# Designing a minibinder against ribonuclease VapC

The target is ribonuclease VapC from Luteitalea, possibly one domain of it: MTTPVHLDTSFLVRSVCPENVEAASLLEWLEQGRPVMISAMVWAEFLCGPLTDGQRTLAMQVVGEPVAVGGREAELAARLYNTSGRRRGSLADCLIAAAAIEGGAPLATADNSFARFADAGLLLA

The starting design is a 71-residue minibinder: QPPKLLSEEEEDEREEEITERIIRLALAGFLSKREEEEEDEDEDEEEIEREMEEITRFIRRIMRLLRRRRQ

The site is largely helical. It combines nonpolar target residues (Val16, Pro18, Ala23, Leu27, Leu30, Leu58, Val62) with polar ones (Glu31, Asp53, Thr57, Gln61). The binder's first helix meets it through Ile22 and Leu25, and its second through residues from Glu54 to Arg68. All structures and changes in binding described here are computed, not measured.

Mutations always refer to the binder. Each design is made from, and compared with, the best one so far, called the working design.

1. The short version for F58L with L65E: likely much worse binding. In the starting design, binder Phe58 lies against target Val16, Pro18, Ala23 and Leu27, while binder Leu65 rests on target Leu30 and Glu31. The variant cannot be placed reliably, so its contacts are unknown. Losing the ring and putting a negative charge near target Glu31 could both hurt.

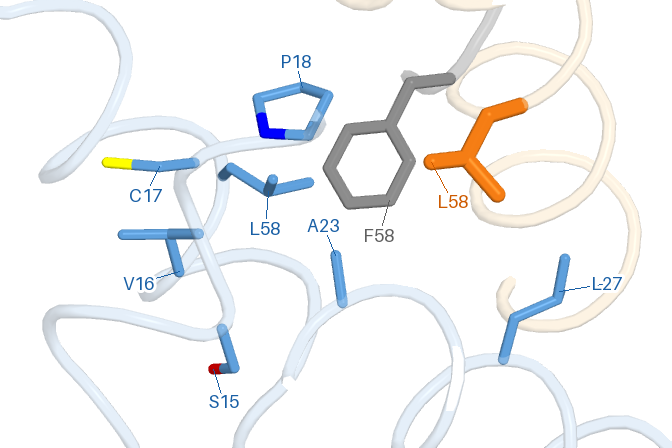
F58L near target Val16, Pro18, Ala23 and Leu27, with the old side chain gray, the new one orange and target residues blue. In every panel, a dashed line is a polar contact in that particular model; a bond that most other predictions lack is treated as absent in the text.

2. F58I and L66V in the binder are predicted to weaken binding greatly. Binder Leu66 normally contacts target Gln61 and Val62, and again the variant has no dependable bound structure. Both replacements are smaller and branch close to the backbone, so they may stay greasy without filling the same space.

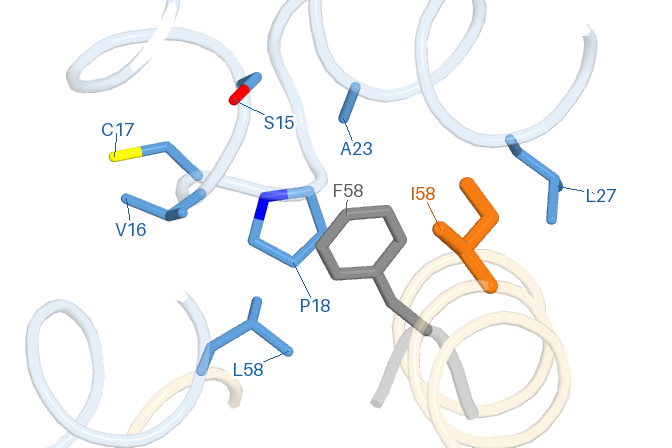
F58I beside target Val16, Pro18, Ala23 and Leu27.

3. As far as predicted binding goes, L25K with I62M is detrimental. Binder Lys25 touches target Asp53, as the leucine did, but forms no salt bridge. Binder Met62 keeps the isoleucine's contacts with target Leu30 and Leu58 and adds Leu26, Leu27 and Val62. A wider reach need not mean a better fit, and the contacts alone do not explain the loss.

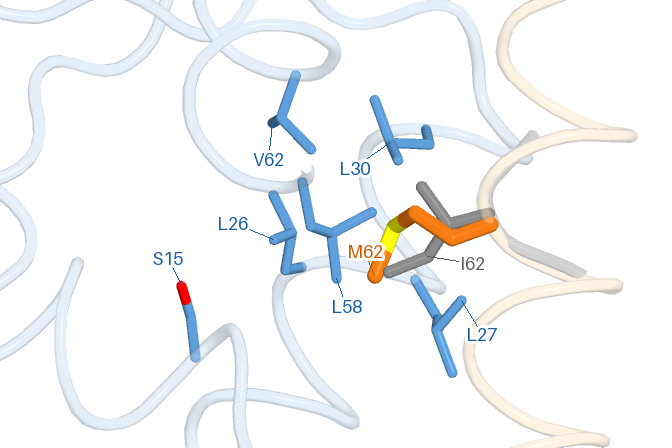
I62M among target Leu26, Leu27, Leu30, Leu58 and Val62.

4. The I59V and L65M variant, set against the working design, is a weaker binder in the prediction. Binder residue 59 only grazes target Leu58, before and after. Binder Met65 keeps target Leu30 and Glu31 and also reaches Leu27. No lost contact accounts for the result, though methionine's flexibility may make it costlier to hold in place.

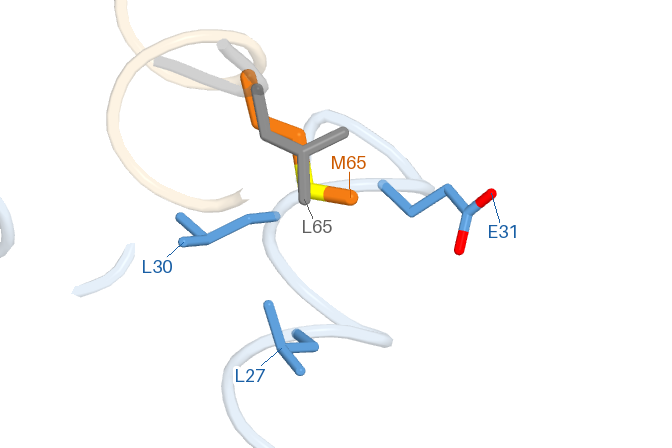
L65M beside target Leu27, Leu30 and Glu31.

5. Following F58Y and M63T, the binder is expected to bind far more weakly. Binder Tyr58 keeps the phenylalanine's contacts and adds a hydrogen bond to the backbone of target Ser15, while binder Thr63 loses the methionine's contact with target Gln61. That loss may be responsible, or the hydrogen bond may not repay the cost of taking a hydroxyl out of water.

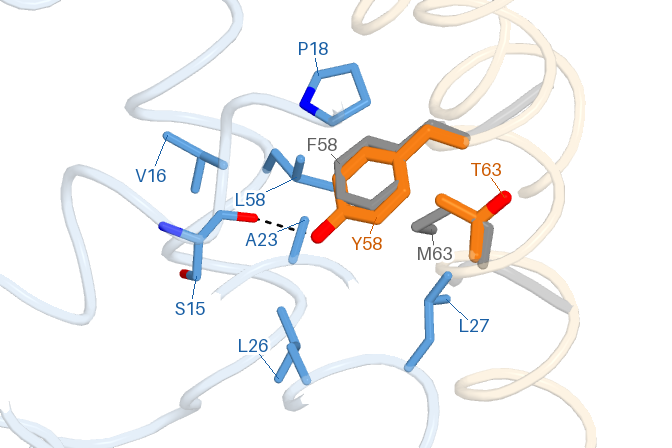
F58Y and M63T, with target Ser15, Val16, Pro18, Ala23, Leu27 and Leu58.

6. The calculation estimates that A26S with I62V boosts binding. Binder residue 26, which brushed target Gly54, now brushes Gln55 too. Binder Val62 gives up target Leu30 but keeps Leu58, which binder Phe58 now also reaches. A smaller residue at 62 may let the helix settle more comfortably, although neither mutation is tested alone. Both are carried into the working design.

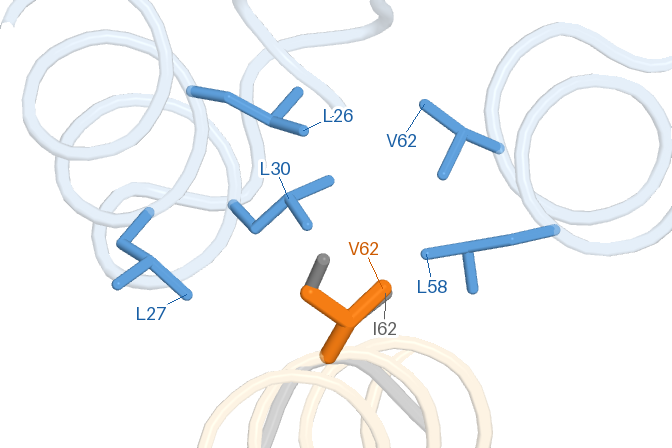
I62V near target Leu27, Leu30 and Leu58.

7. In short, I59F with R68Q likely makes binding much worse. Binder residue 59 goes from grazing target Leu58 to pressing a ring against Gln55 and Leu58. Binder Gln68, shorter than arginine and uncharged, loses the salt bridge to target Glu31 and makes no lasting contact. The missing charge pair is a plausible cause, as is crowding by the ring.

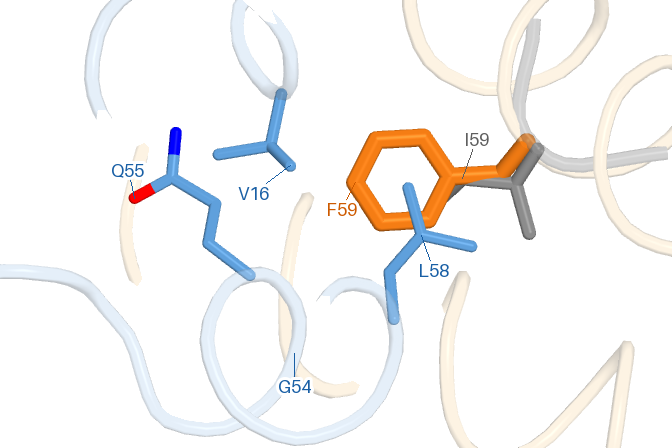
I59F beside target Gly54, Gln55 and Leu58.

8. F58L and L66I are predicted to weaken binding sharply. Binder Leu58 retains target Pro18 and Leu27 but loses Val16, Ala23 and Leu58, and the salt bridge from binder Arg68 to target Glu31 disappears. Binder Ile66 keeps target Gln61 and Val62, so suspicion falls on the leucine, which seems too small to span this patch.

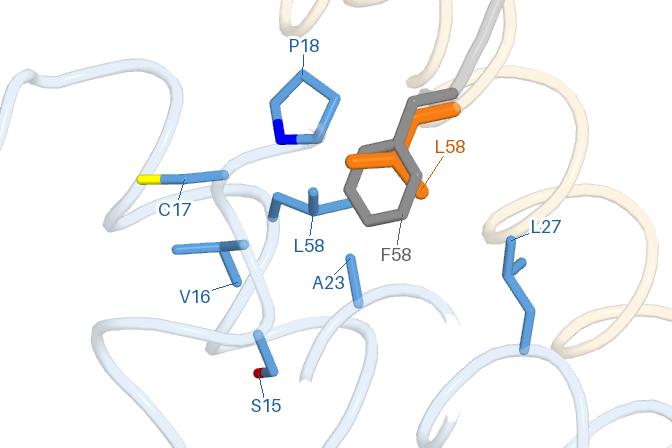
F58L with target Val16, Pro18, Ala23, Leu27 and Leu58.

9. For modelled binding, F58W with I59V is very detrimental. Binder Trp58 gains target Ser15 but loses Leu27, and binder Val59 slips out of contact with target Leu58. Binder Glu54 also leaves target Pro18, and binder Arg68 loses its salt bridge. The larger ring may shift the helix, which suggests that position 58 needs a particular shape as well as bulk.

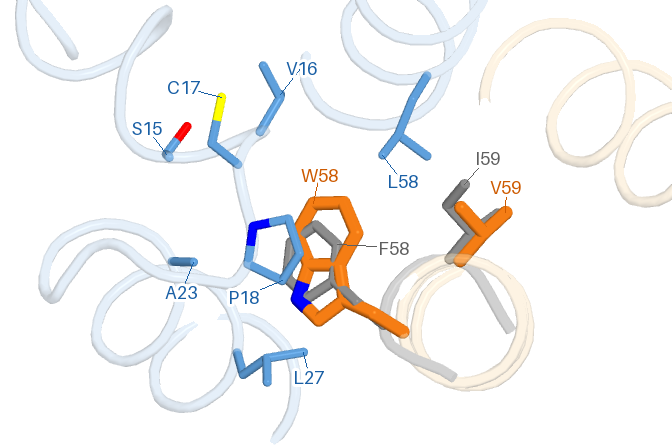
F58W and I59V, with target Ser15, Val16, Pro18, Ala23, Leu27 and Leu58.

10. The E8K and R69M variant is predicted to be a stronger binder than the working design. Binder residue 8 makes no steady contact in either form. Binder residue 69 trades a hydrogen bond to the backbone of target Arg34 for packing against target Leu30, Gly33 and Pro35, and binder Leu66 gains target Leu30. Methionine probably suits this nonpolar surface better than arginine, though the charge reversal at 8 could contribute. Both mutations join the working design.

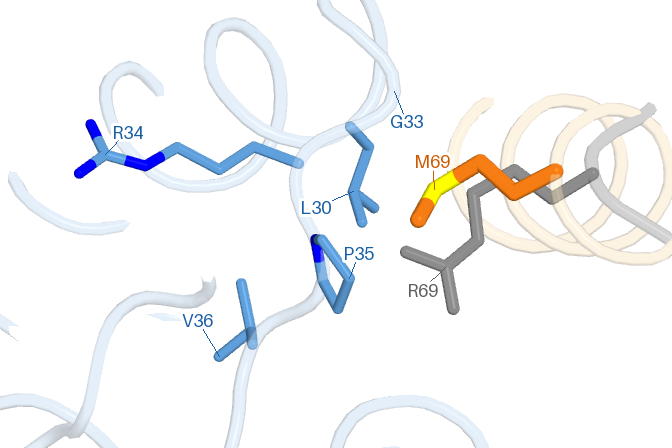
R69M beside target Leu30, Gly33, Arg34 and Pro35.

11. Following P3W and L25Q, the binder is expected to bind about as strongly as before. Binder residue 3, in a loop, has no steady target contact as proline or tryptophan. Binder Gln25 preserves the contact with target Asp53 and adds a hydrogen bond to Thr57, which may simply replace one to water. Neither mutation is kept.

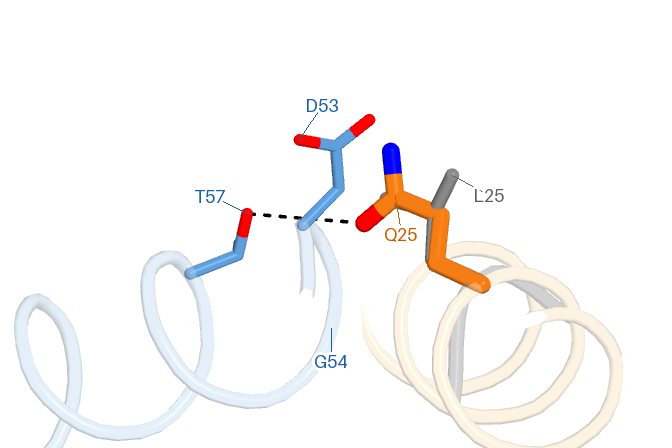
L25Q near target Asp53, Gly54 and Thr57.

12. The calculation estimates that E13R with L25Q leaves binding essentially unchanged. Binder residue 13 stays clear of the target with either charge, and binder Gln25 again touches target Asp53 and bonds to Thr57. Seeing this with a different partner mutation suggests that position 25 accepts glutamine without profiting from it. The working design stays as it is.

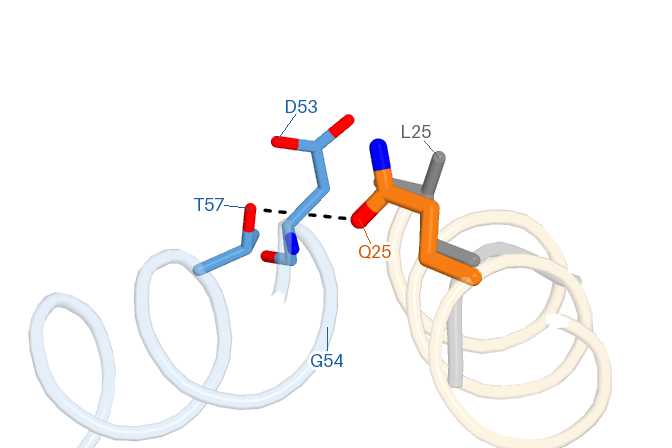
L25Q with target Asp53, Gly54 and Thr57.

13. The short version for L65R with M69W: likely worse binding. Binder Arg65 keeps the leucine's contacts, adds target Leu27 and forms a salt bridge with Glu31. However, binder Arg61 loses its own bridge to that glutamate, and binder Arg68 loses a hydrogen bond to its backbone. Binder Trp69 bonds to the backbone of target Leu30 and Glu31 but abandons the packing against Leu30 and Pro35. The new polar contacts seem to displace existing interactions.

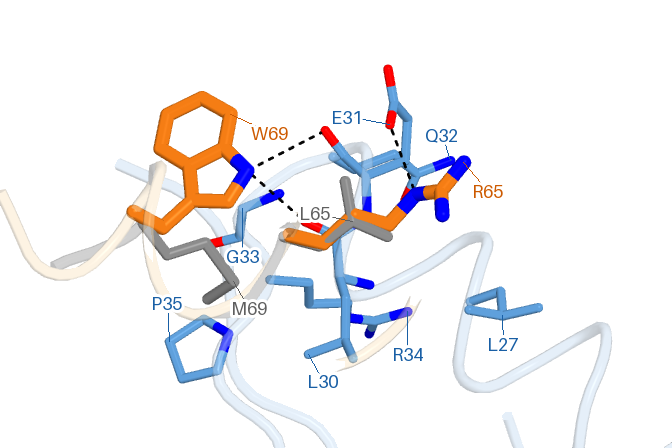
M69W and L65R beside target Leu27, Leu30, Glu31, Gln32, Gly33 and Pro35.

14. I59V and M69Y in the binder weaken predicted binding. Binder residue 59 still just skims target Leu58. Binder Tyr69 hydrogen-bonds to the backbone of target Leu30 and Gly33, but of the methionine's packing partners it keeps only Gly33. A rigid ring may follow this surface less well than a flexible chain.

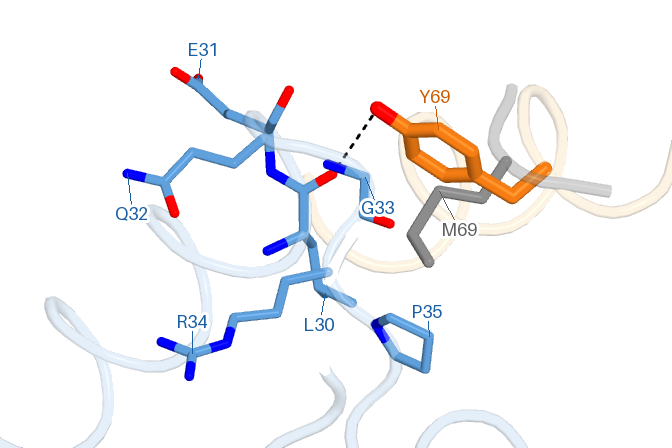
M69Y near target Leu30, Gly33 and Pro35.

15. Where computed binding is concerned, E54Y with F58L is strongly detrimental. Binder Tyr54 touches target Pro18 as the glutamate did, while binder Leu58 again loses target Val16 and Ala23. Binder Val62 also leaves target Leu58, and binder Arg68 loses its backbone bond to target Glu31. A ring one helical turn away apparently cannot stand in for the phenylalanine.

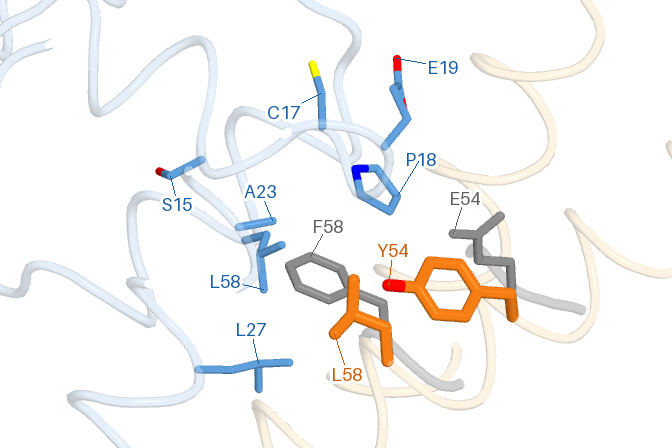
F58L and E54Y, with target Pro18, Glu19, Ala23 and Leu27.

16. Set against the working design, the S26T and M69Y variant is a weaker binder in the prediction. Binder Thr26 brushes target Gly54 and Gln55 as the serine did. Binder Tyr69 this time keeps target Gly33 and Pro35 but still does not rest on Leu30. Every aromatic replacement so far at 69 gives up that packing, making it a plausible common cause.

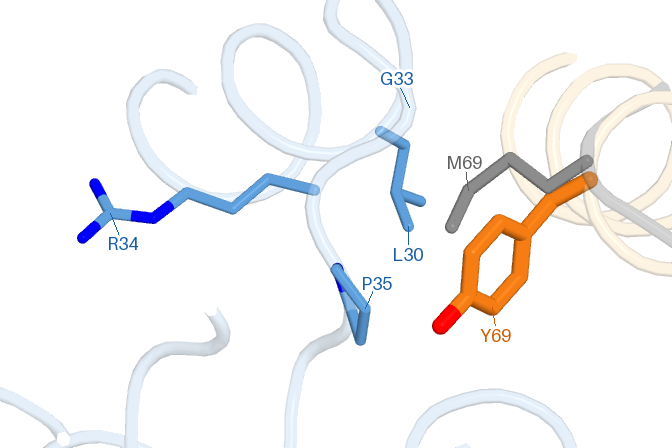
M69Y with target Leu30, Gly33, Arg34 and Pro35.

17. Following I18F and R61E, predicted binding is about as strong as before. Binder residue 18 goes from grazing target Gln61 to lying against Thr57 and Gln61. Binder Glu61 keeps its contact with target Leu27 but replaces the salt bridge to Glu31 with a nearby like charge. The added packing may offset the repulsion, or neither may matter much. These mutations are not kept.

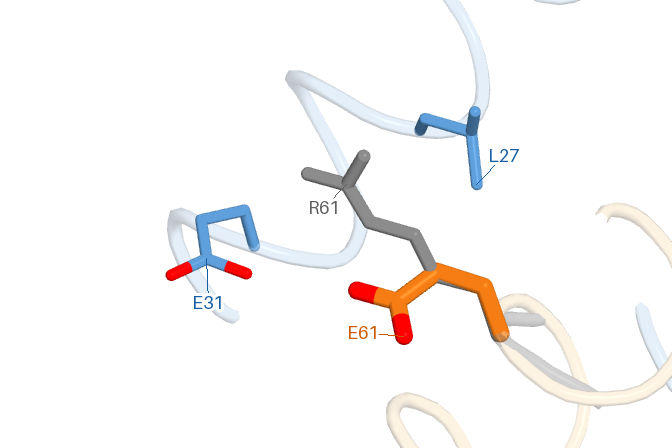
R61E beside target Leu27 and Glu31.

The best design overall is design 10, which carries E8K, A26S, I62V and R69M. It has a confidently modelled interface and is predicted to bind better than the starting design.

Its sequence is: QPPKLLSKEEEDEREEEITERIIRLSLAGFLSKREEEEEDEDEDEEEIEREMEEITRFIRRVMRLLRRMRQ

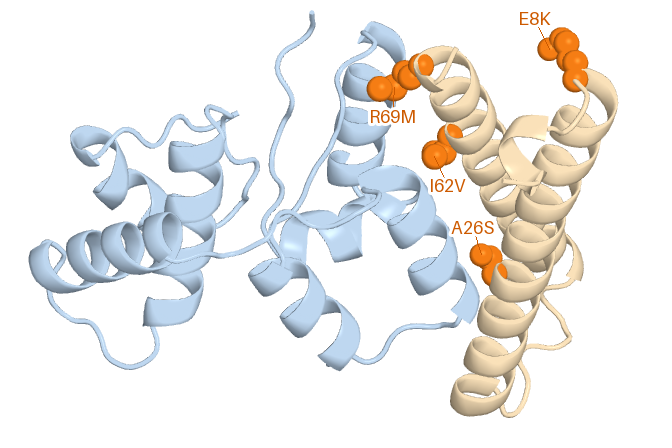
The whole final complex, with the target pale blue, the binder pale orange and the side chains that differ from the start as orange spheres.

What this target wants, according to the predictions, is closely fitted nonpolar packing along the binder's second helix. Because the mutations come in pairs, each preference is an inference. The clearest is for phenylalanine at binder position 58, across target Val16, Pro18, Ala23 and Leu27. Every design with leucine, isoleucine, tyrosine or tryptophan there fares far worse.

Further along the binder, the predictions favor a compact valine at 62 against target Leu58, leucines at 65 and 66 around target Leu30, and a flexible methionine at 69 over target Leu30, Gly33 and Pro35. They also support keeping binder Met63 against target Gln61, binder Arg68 paired with target Glu31, and isoleucine at 59. The charge at binder position 61 looks more negotiable. On the first helix, binder Ile22 contacts target Thr57 and Leu58 but is untested, and position 25 accepts leucine or glutamine.

The predictions argue against aromatic rings at binder position 69, charged residues at 65, and trading well-fitted packing for extra hydrogen bonds.